# Designing a minibinder for ribosome-binding factor A

An exposed helix poses a chemical problem: its nonpolar side chains offer a surface to bury, but charged and polar neighbours must be accommodated as water is displaced. The site here combined such a helix with an acidic stretch of strand and a second, basic helix. The target was ribosome-binding factor A from Dehalococcoides, and the binder was a 65-residue helical miniprotein. All structures and outcomes were computed, not measured.

Target sequence: MSRRVKKLNQLFRADISALLQKEVRDPRLDTLLSVNEVDVSEDMRHATVYVSHLAGDEHKDEILAALNAAAGFFRTEIAKKTDIRYMPVFNFIWDDTIERGVRLNTLIDRVTQHQPED

Starting binder: SIEEILDELGVHSAFIRDNFRRILELAIIRGDKESAKELIKEAKKLMPPYIKKILKELEEVIDNQ

A model of the two together, with the target as the first chain:
């Protein structure tokens, strides 16, 4: 992954998060919604936005529908703030990485806390 | 330093960043590269594609230590 793509991932993650917090008035998109990562394609035409909700996935489909319906808004607002030749099309998908990270942390605990002879 | 490595990997989730920090500490500070690489192997089974890309880079960093 190139340094330019990594920088764009960071920029878009921060900008989308800020817009959600300050500009979006949809009640389905509350403050417990988290933008976890952005994965911009190498040709910069598409960006996958990974999201989760602190309360769980009960309203996952409604949240994704609202986010993807607002994808044009995010694209337009970020384009105003940046000097990027191409703005990618955003696609929002659900991210369960937090749950998976908890499972990985348990495995790390086992390895780092076990006695050598165990 | 471990924090510089984490910055270069580009993991923004604090929780996942902490996972990677712990794996790096195991490999670099405790010198147990084999357990760290086994943990990376297990992490690749658990994580979405964008994390798998970062895990490949993490494994490369450990191999170069």
């Amino acid at each position: 992954m190139s340094r330019r793509v990594k920088k764009l991932n960071q920029l878009f993650r921060a900008d989308i998060s800020a817009l959600l917090q300050k500009e979006v008035r949809d009640p389905r998109l509350d403050t417990l919604l988290s933008v976890n990562e952005v994965d911009v394609s190498e040709d910069m035409r598409h960006a996958t936005v990974y999201v989760s909700h602190l309360a769980g996935d009960e309203h996952k489909d409604e949240i994704l529908a609202a986010l993807n319906a607002a994808a044009g808004f995010f694209r337009t607002e970020i384009a105003k703030k940046t000097d990027i030749r191409y703005m990618p099309v955003f696609n929002f998908i659900w991210d369960d990485t937090i749950e998976r990270g908890v499972r990985l942390n348990t495995l790390i605990d086992r390895v780092t806390q076990h006695q050598p002879e165990d | 330093s471990i924090e510089e490595i984490l910055d270069e990997l580009g993991v923004h989730s604090a929780f996942i960043r902490d996972n990677f920090r712990r794996i790096l500490e195991l490999a670099i500070i405790r010198g147990d590269k084999e357990s760290a690489k086994e943990l990376i192997k297990e992490a690749k089974k658990l994580m979405p594609p964008y994390i798998k890309k970062i895990l490949k880079e993490l494994e490369e960093v450990i191999d170069n230590q």

Initially, the binder's second and third helices lay against the target helix running from T97 to T112, while its fourth helix met target E37, D39, Y50 and K6. Every replacement was made in the current lead, the best design so far, beginning with the starting binder.

## Trial 1: R to E at position 30, L to M at position 39

The predicted verdict on this pair was greatly reduced binding. Binder R30 had hydrogen-bonded to the backbone of target T112, and binder L39 had rested against target L107, I108 and V111. Glutamate cannot donate that bond, and methionine is more flexible than leucine. Either might have mattered, but the variant could not be placed reliably on the target.

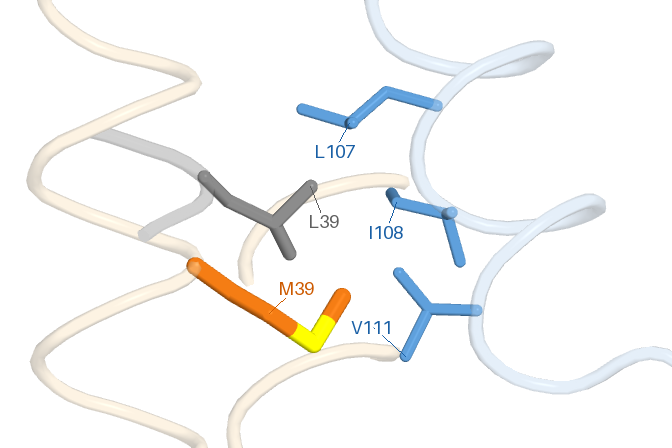
L to M at binder position 39 near target L107, I108 and V111, with the old side chain gray, the new one orange and target residues blue. Throughout, dashed lines are the polar contacts of just the one model drawn; the text follows the consensus of the predictions, so the two can differ.

## Trial 2: S to N at position 13, R to K at position 22

For these replacements, predicted binding was higher, and the variant became the current lead. Binder K22 kept arginine's hydrogen bond to target N105, packing on I108 and salt bridge with D109, giving up only the bond to T112. Binder N13 grazed target I98, where serine had made no lasting contact.

Nearby, binder F15 and N19 gained packing on target N105, and N19 bonded to the G101 backbone while leaving L104. The shorter lysine may have let the helix settle differently, though neither replacement was tested alone.

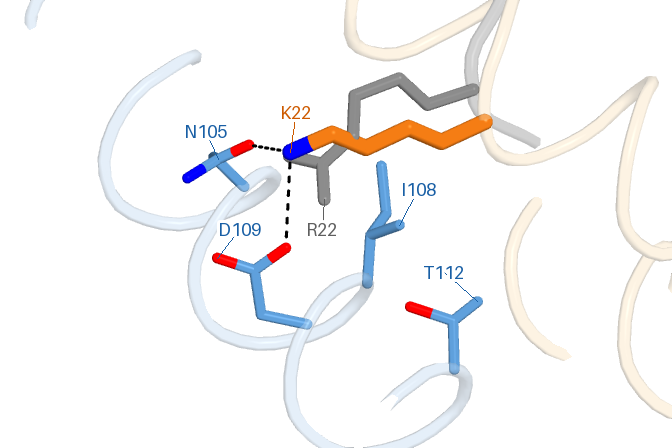
R to K at binder position 22, with target N105, I108, D109 and T112.

## Trial 3: F to I at position 15, L to I at position 39, M to I at position 47

Carrying these isoleucines, the binder was predicted to be severely impaired relative to the current lead. No trustworthy complex emerged. Binder F15 had covered target I98, G101, V102 and N105, binder L39 its nonpolar patch, and binder M47 target R100 and G101. Isoleucine branches close to the backbone, so it may have fitted poorly at any of these sites despite being hydrophobic.

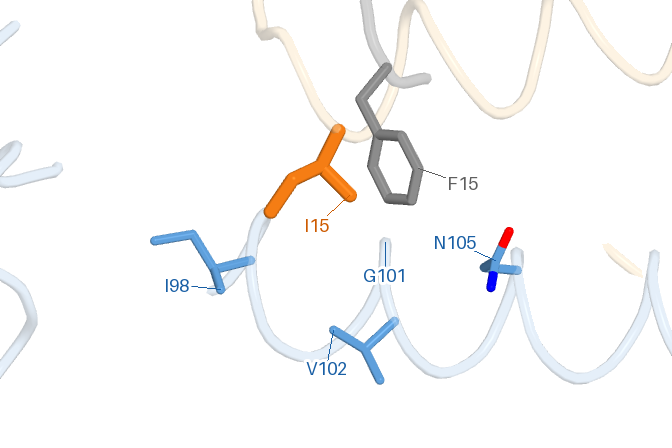
F to I at binder position 15, with target I98, G101, V102 and N105.

## Trial 4: N to H at position 13, L to A at position 39

This pair was expected to weaken binding greatly. Binder H13 packed against target T97 and I98, more than asparagine had managed. Binder A39, however, only brushed target L107 and no longer reached I108 or V111. Uncovering that nonpolar patch was the likelier cause.

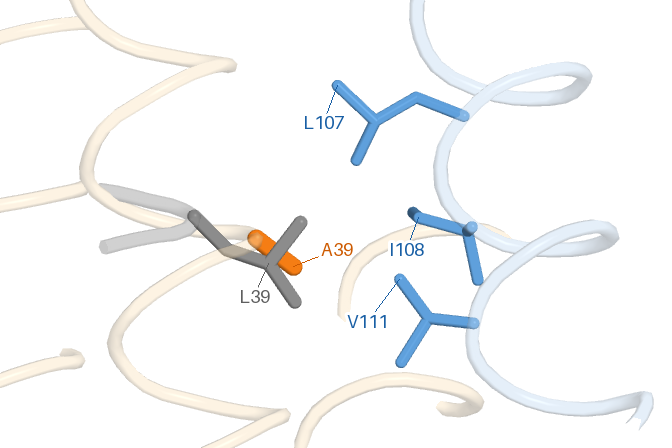
L to A at binder position 39, with target L107, I108 and V111.

## Trial 5: P to Y at position 48, K to R at position 53

In the model, this variant engaged the target far less strongly than the current lead did. Binder P48 had touched target Y50 and T97. Tyrosine also reached D95, D96 and R100 and hydrogen-bonded to W94 and D96, while binder R53 preserved the salt bridge with target D39.

The added contacts did not explain the decline. Proline may have been shaping its loop, and binder F15 and M47 did lose touch with target I98 and G101, respectively.

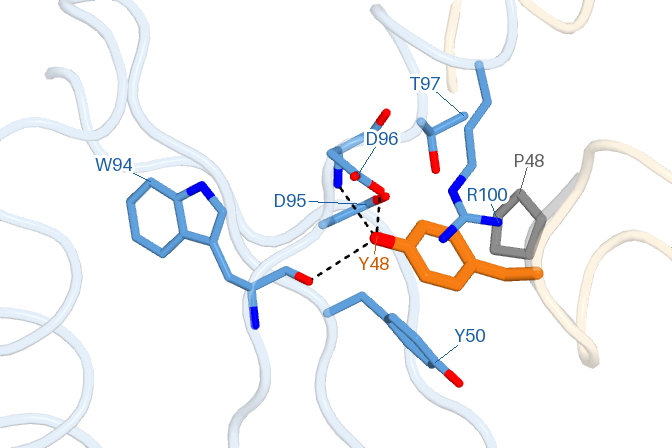
P to Y at binder position 48, with target Y50, W94, D95, D96, T97 and R100.

## Trial 6: H to R at position 12, L to I at position 46

The computed effect on binding was favorable, and both replacements entered the current lead. Binder H12 had only skimmed target Q10 and E37. Arginine formed a salt bridge with E37 and packed against target R13, despite their like charges. Binder I46 kept the backbone hydrogen bond to target R100 and the contact with R103, while its packing moved from L104 to R100. The new charge pair was a plausible source of the gain, but it was not isolated.

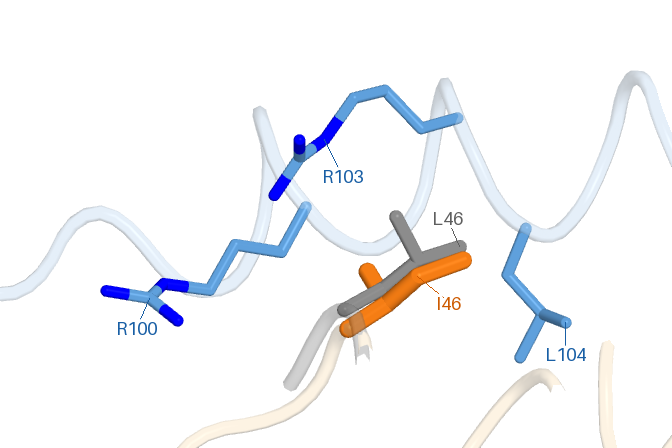
L to I at binder position 46, with target R100, R103 and L104.

## Trial 7: L to Y at position 39, M to E at position 47

The modelled verdict was sharply reduced binding. Binder Y39 touched the same target residues as leucine had, and binder E47 exchanged methionine's packing on target R100 for a salt bridge. Elsewhere, binder F15, I16 and N19 lost contacts with target V102, T97 and G101, respectively. The larger ring, or a carboxylate beside nonpolar target L104, may have unseated the binder's second helix.

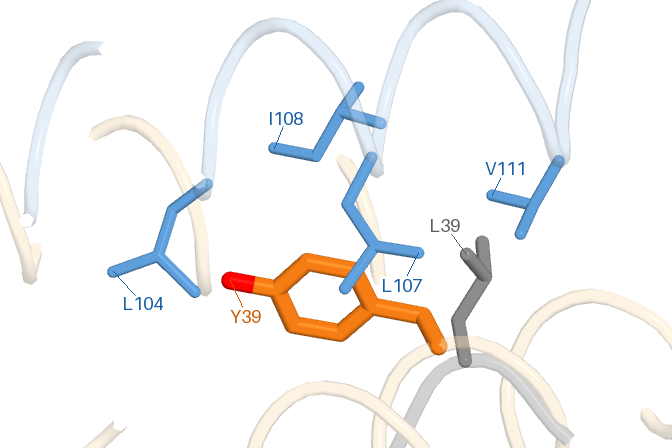
L to Y at binder position 39, with target L104, L107, I108 and V111.

## Trial 8: I to K at position 16, A to L at position 43

For this pair, predicted binding was much lower, and the binding geometry was uncertain. Binder I16 had lain against target T97, and binder A43 against target L104. Lysine may have brought a charge into a sheltered spot, or leucine may have crowded a space that suited a methyl group.

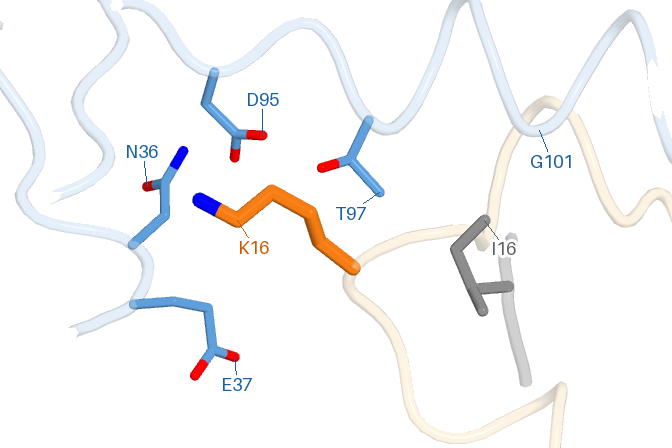
I to K at binder position 16, with the variant laid onto the earlier design's pose near target N36, E37, D95, T97 and G101.

## Trial 9: I to V at position 23, L to F at position 26, R to Y at position 30

Carrying these replacements, the binder was about unchanged in predicted binding, so the current lead stayed. Binder V23 still met target I108. Binder F26 extended leucine's contact with target T112 to V111 and Q115, while binder Y30 traded the backbone bond to T112 for packing on Q115. This edge of the site seemed tolerant, although gains and losses could have cancelled.

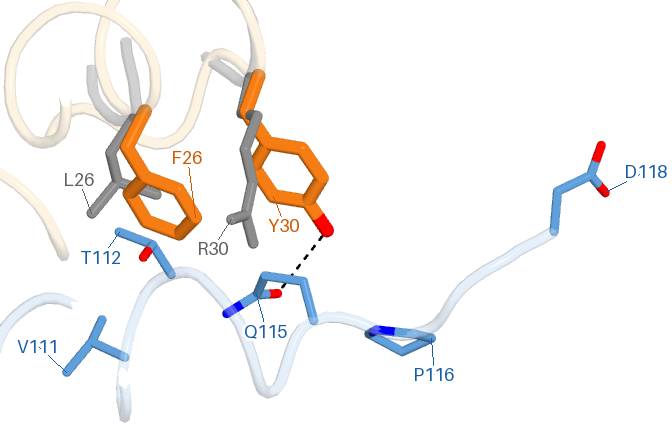
R to Y at binder position 30 and L to F at position 26, with target V111, T112, Q115, P116 and D118.

## Trial 10: R to N at position 12, I to M at position 16, P to V at position 48

Together, these were predicted to weaken binding substantially. Binder N12 lost the salt bridge with target E37, and binder M16 left target T97 for glancing contacts with G101 and L104. Binder V48 kept proline's partners, target Y50 and R100. Lost charge pairing, looser packing and a less constrained loop could each have contributed.

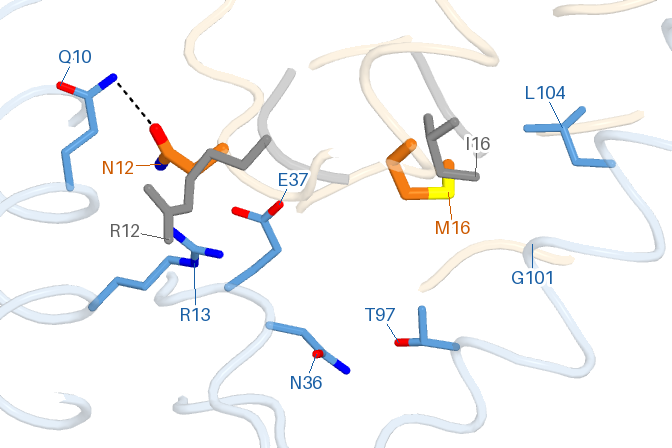
R to N at binder position 12 and I to M at position 16, with target Q10, R13, N36, E37, T97, G101 and L104.

## Trial 11: N to S at position 19, R to N at position 30, P to I at position 48

This variant was modelled as engaging the target less strongly than the current lead did. Binder S19 hydrogen-bonded to target N105, but lost asparagine's bond to the G101 backbone and its packing on I108. Binder K22 also lost its bond to N105. Binder N30 no longer held target T112, while binder I48 retained proline's contacts. Serine may have been too short to span this stretch of helix.

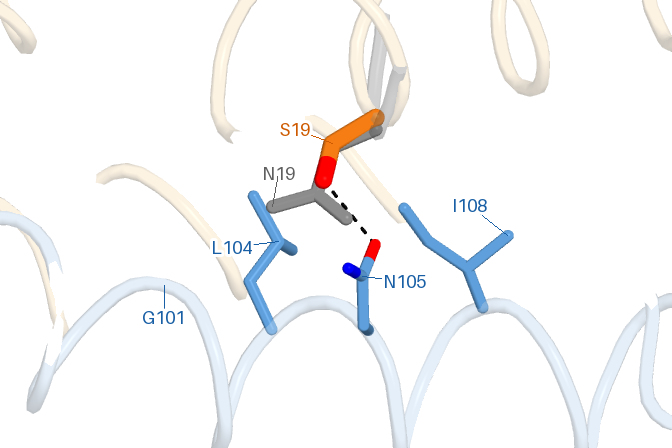
N to S at binder position 19, with target G101, L104, N105 and I108.

## Trial 12: S to F at position 35, M to E at position 47

The computed effect on binding was strongly unfavorable, with no dependable placement of the binder. Binder S35 had just reached target V111, perhaps leaving little room for a ring. Binder M47 had packed against target R100 and L104. Glutamate there had now appeared in two poor variants, suggesting a need for nonpolar contact, though it was never tested alone.

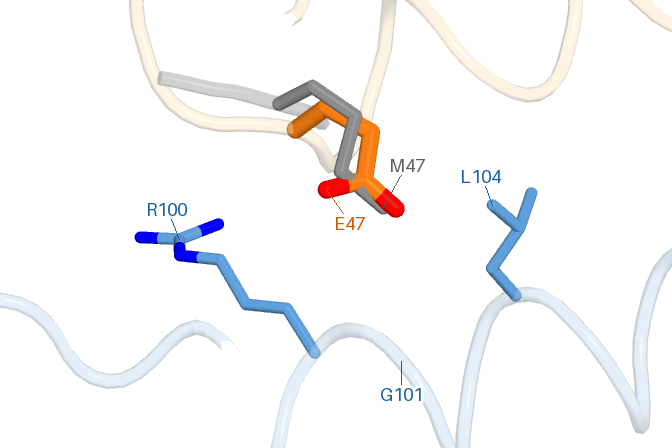
M to E at binder position 47, with target R100, G101 and L104.

## Trial 13: N to K at position 19, I to K at position 23

The predicted verdict on these lysines was greatly reduced binding. Binder N19 had bonded to the target G101 backbone, and both original residues had packed on target I108. No convincing complex remained to inspect, but burying positive charges against a nonpolar surface would probably be costly.

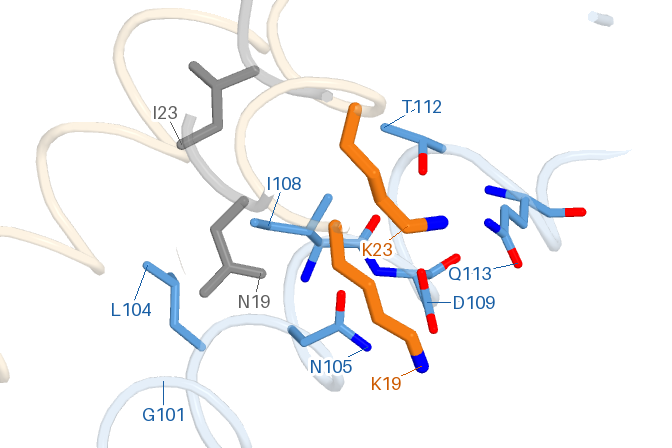
N to K at binder position 19 and I to K at position 23, with the variant laid onto the earlier design's pose near target G101, L104, N105, I108, D109, T112 and Q113.

## Trial 14: F to L at position 20, L to K at position 26, A to G at position 43

For this combination, predicted binding was higher, and it became the current lead. Binder K26 exchanged leucine's contact with target T112 for packing on V111 and a hydrogen bond to Q115. Lysine suits such an edge, having a nonpolar stem and a polar tip. Binder S35 also bonded to Q115, while binder R30 released T112.

Binder G43 touched target L104 only lightly, and neither residue at binder position 20 made a persistent target contact. These smaller residues may have let the helices resettle, so the credit belonged to the combination.

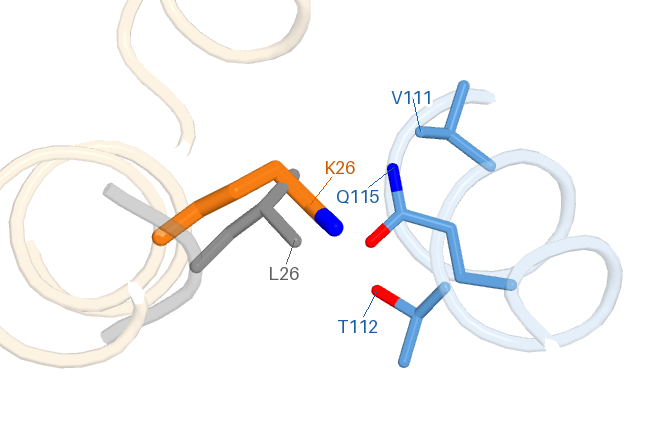
L to K at binder position 26, with target V111, T112 and Q115.

## Trial 15: R to F at position 12, N to V at position 19

Carrying this pair, the binder was expected to bind less well than the current lead. Binder F12 packed on target Q10 and R13 but lost the E37 salt bridge. Binder V19 touched target L104 and N105, giving up I108 and the bond to the G101 backbone. Nonpolar contact apparently did not repay the lost polar interactions.

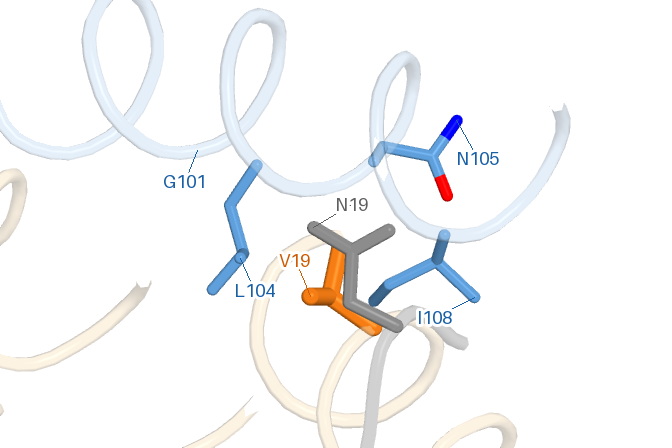
N to V at binder position 19, with target G101, L104, N105 and I108.

## Trial 16: R to Y at position 12, M to L at position 47

These replacements were predicted to weaken binding drastically, leaving the complex poorly defined. Tyrosine could not reproduce binder R12's charge pairing with target E37. Branched leucine may also have fitted less well than binder M47 against target R100, G101 and L104.

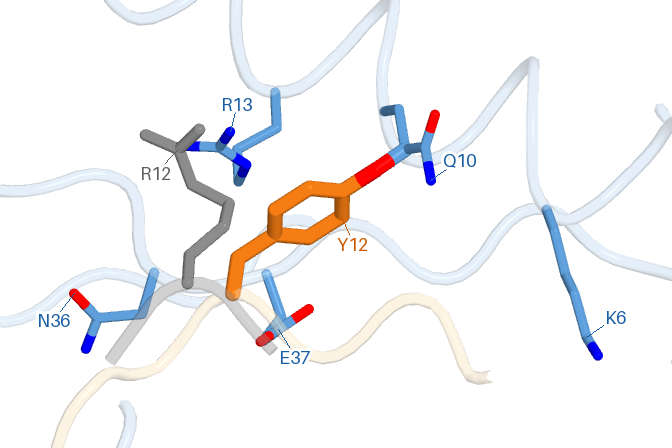
R to Y at binder position 12, with target K6, Q10, R13, N36 and E37.

## The final design

The best design came from trial 14 and included the replacements from trials 2 and 6. Its interface was confidently modelled, and its predicted binding was far better than the starting binder's.

Final binder: SIEEILDELGVRNAFIRDNLRKILEKAIIRGDKESAKELIKEGKKIMPPYIKKILKELEEVIDNQ

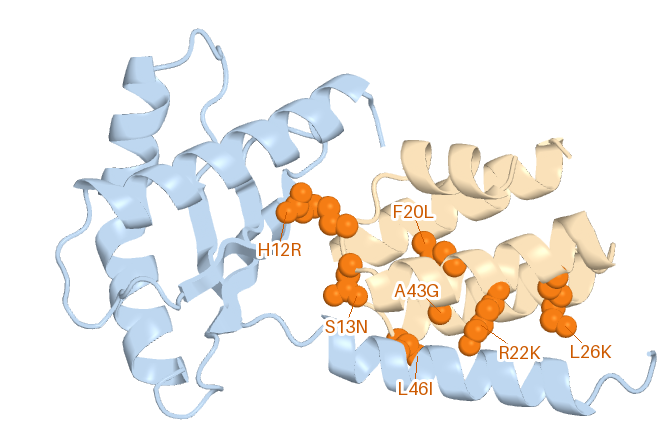
The whole final complex, with the target pale blue, the binder pale orange and side chains that differ from the start as orange spheres.

## What this target wants from a binder

Because replacements always came in groups, the preferences at single positions remained inferences. The predictions favored a fitted, largely nonpolar core: binder F15 over target G101 and V102, I16 on T97, I23 on I108, L39 on L107, I108 and V111, and M47 beside R100 and L104. Every variant that replaced binder L39, M47 or P48 fared worse. Binder I46 lay along target R100 and R103, and a very small residue seemed to suit binder position 43.

Around that core, the predictions favored specific polar partners: binder N19 for the target G101 backbone, R12 for E37, K22 for N105 and D109, and K26 for Q115. Binder K53 and E57 paired with target D39 and K6.

The modelled results argued against adding charges within the core, crowding binder positions 35 and 43, and exchanging a salt bridge or backbone hydrogen bond at binder positions 12 and 19 for general nonpolar contact. A longer list of contacts did not by itself mean better predicted binding.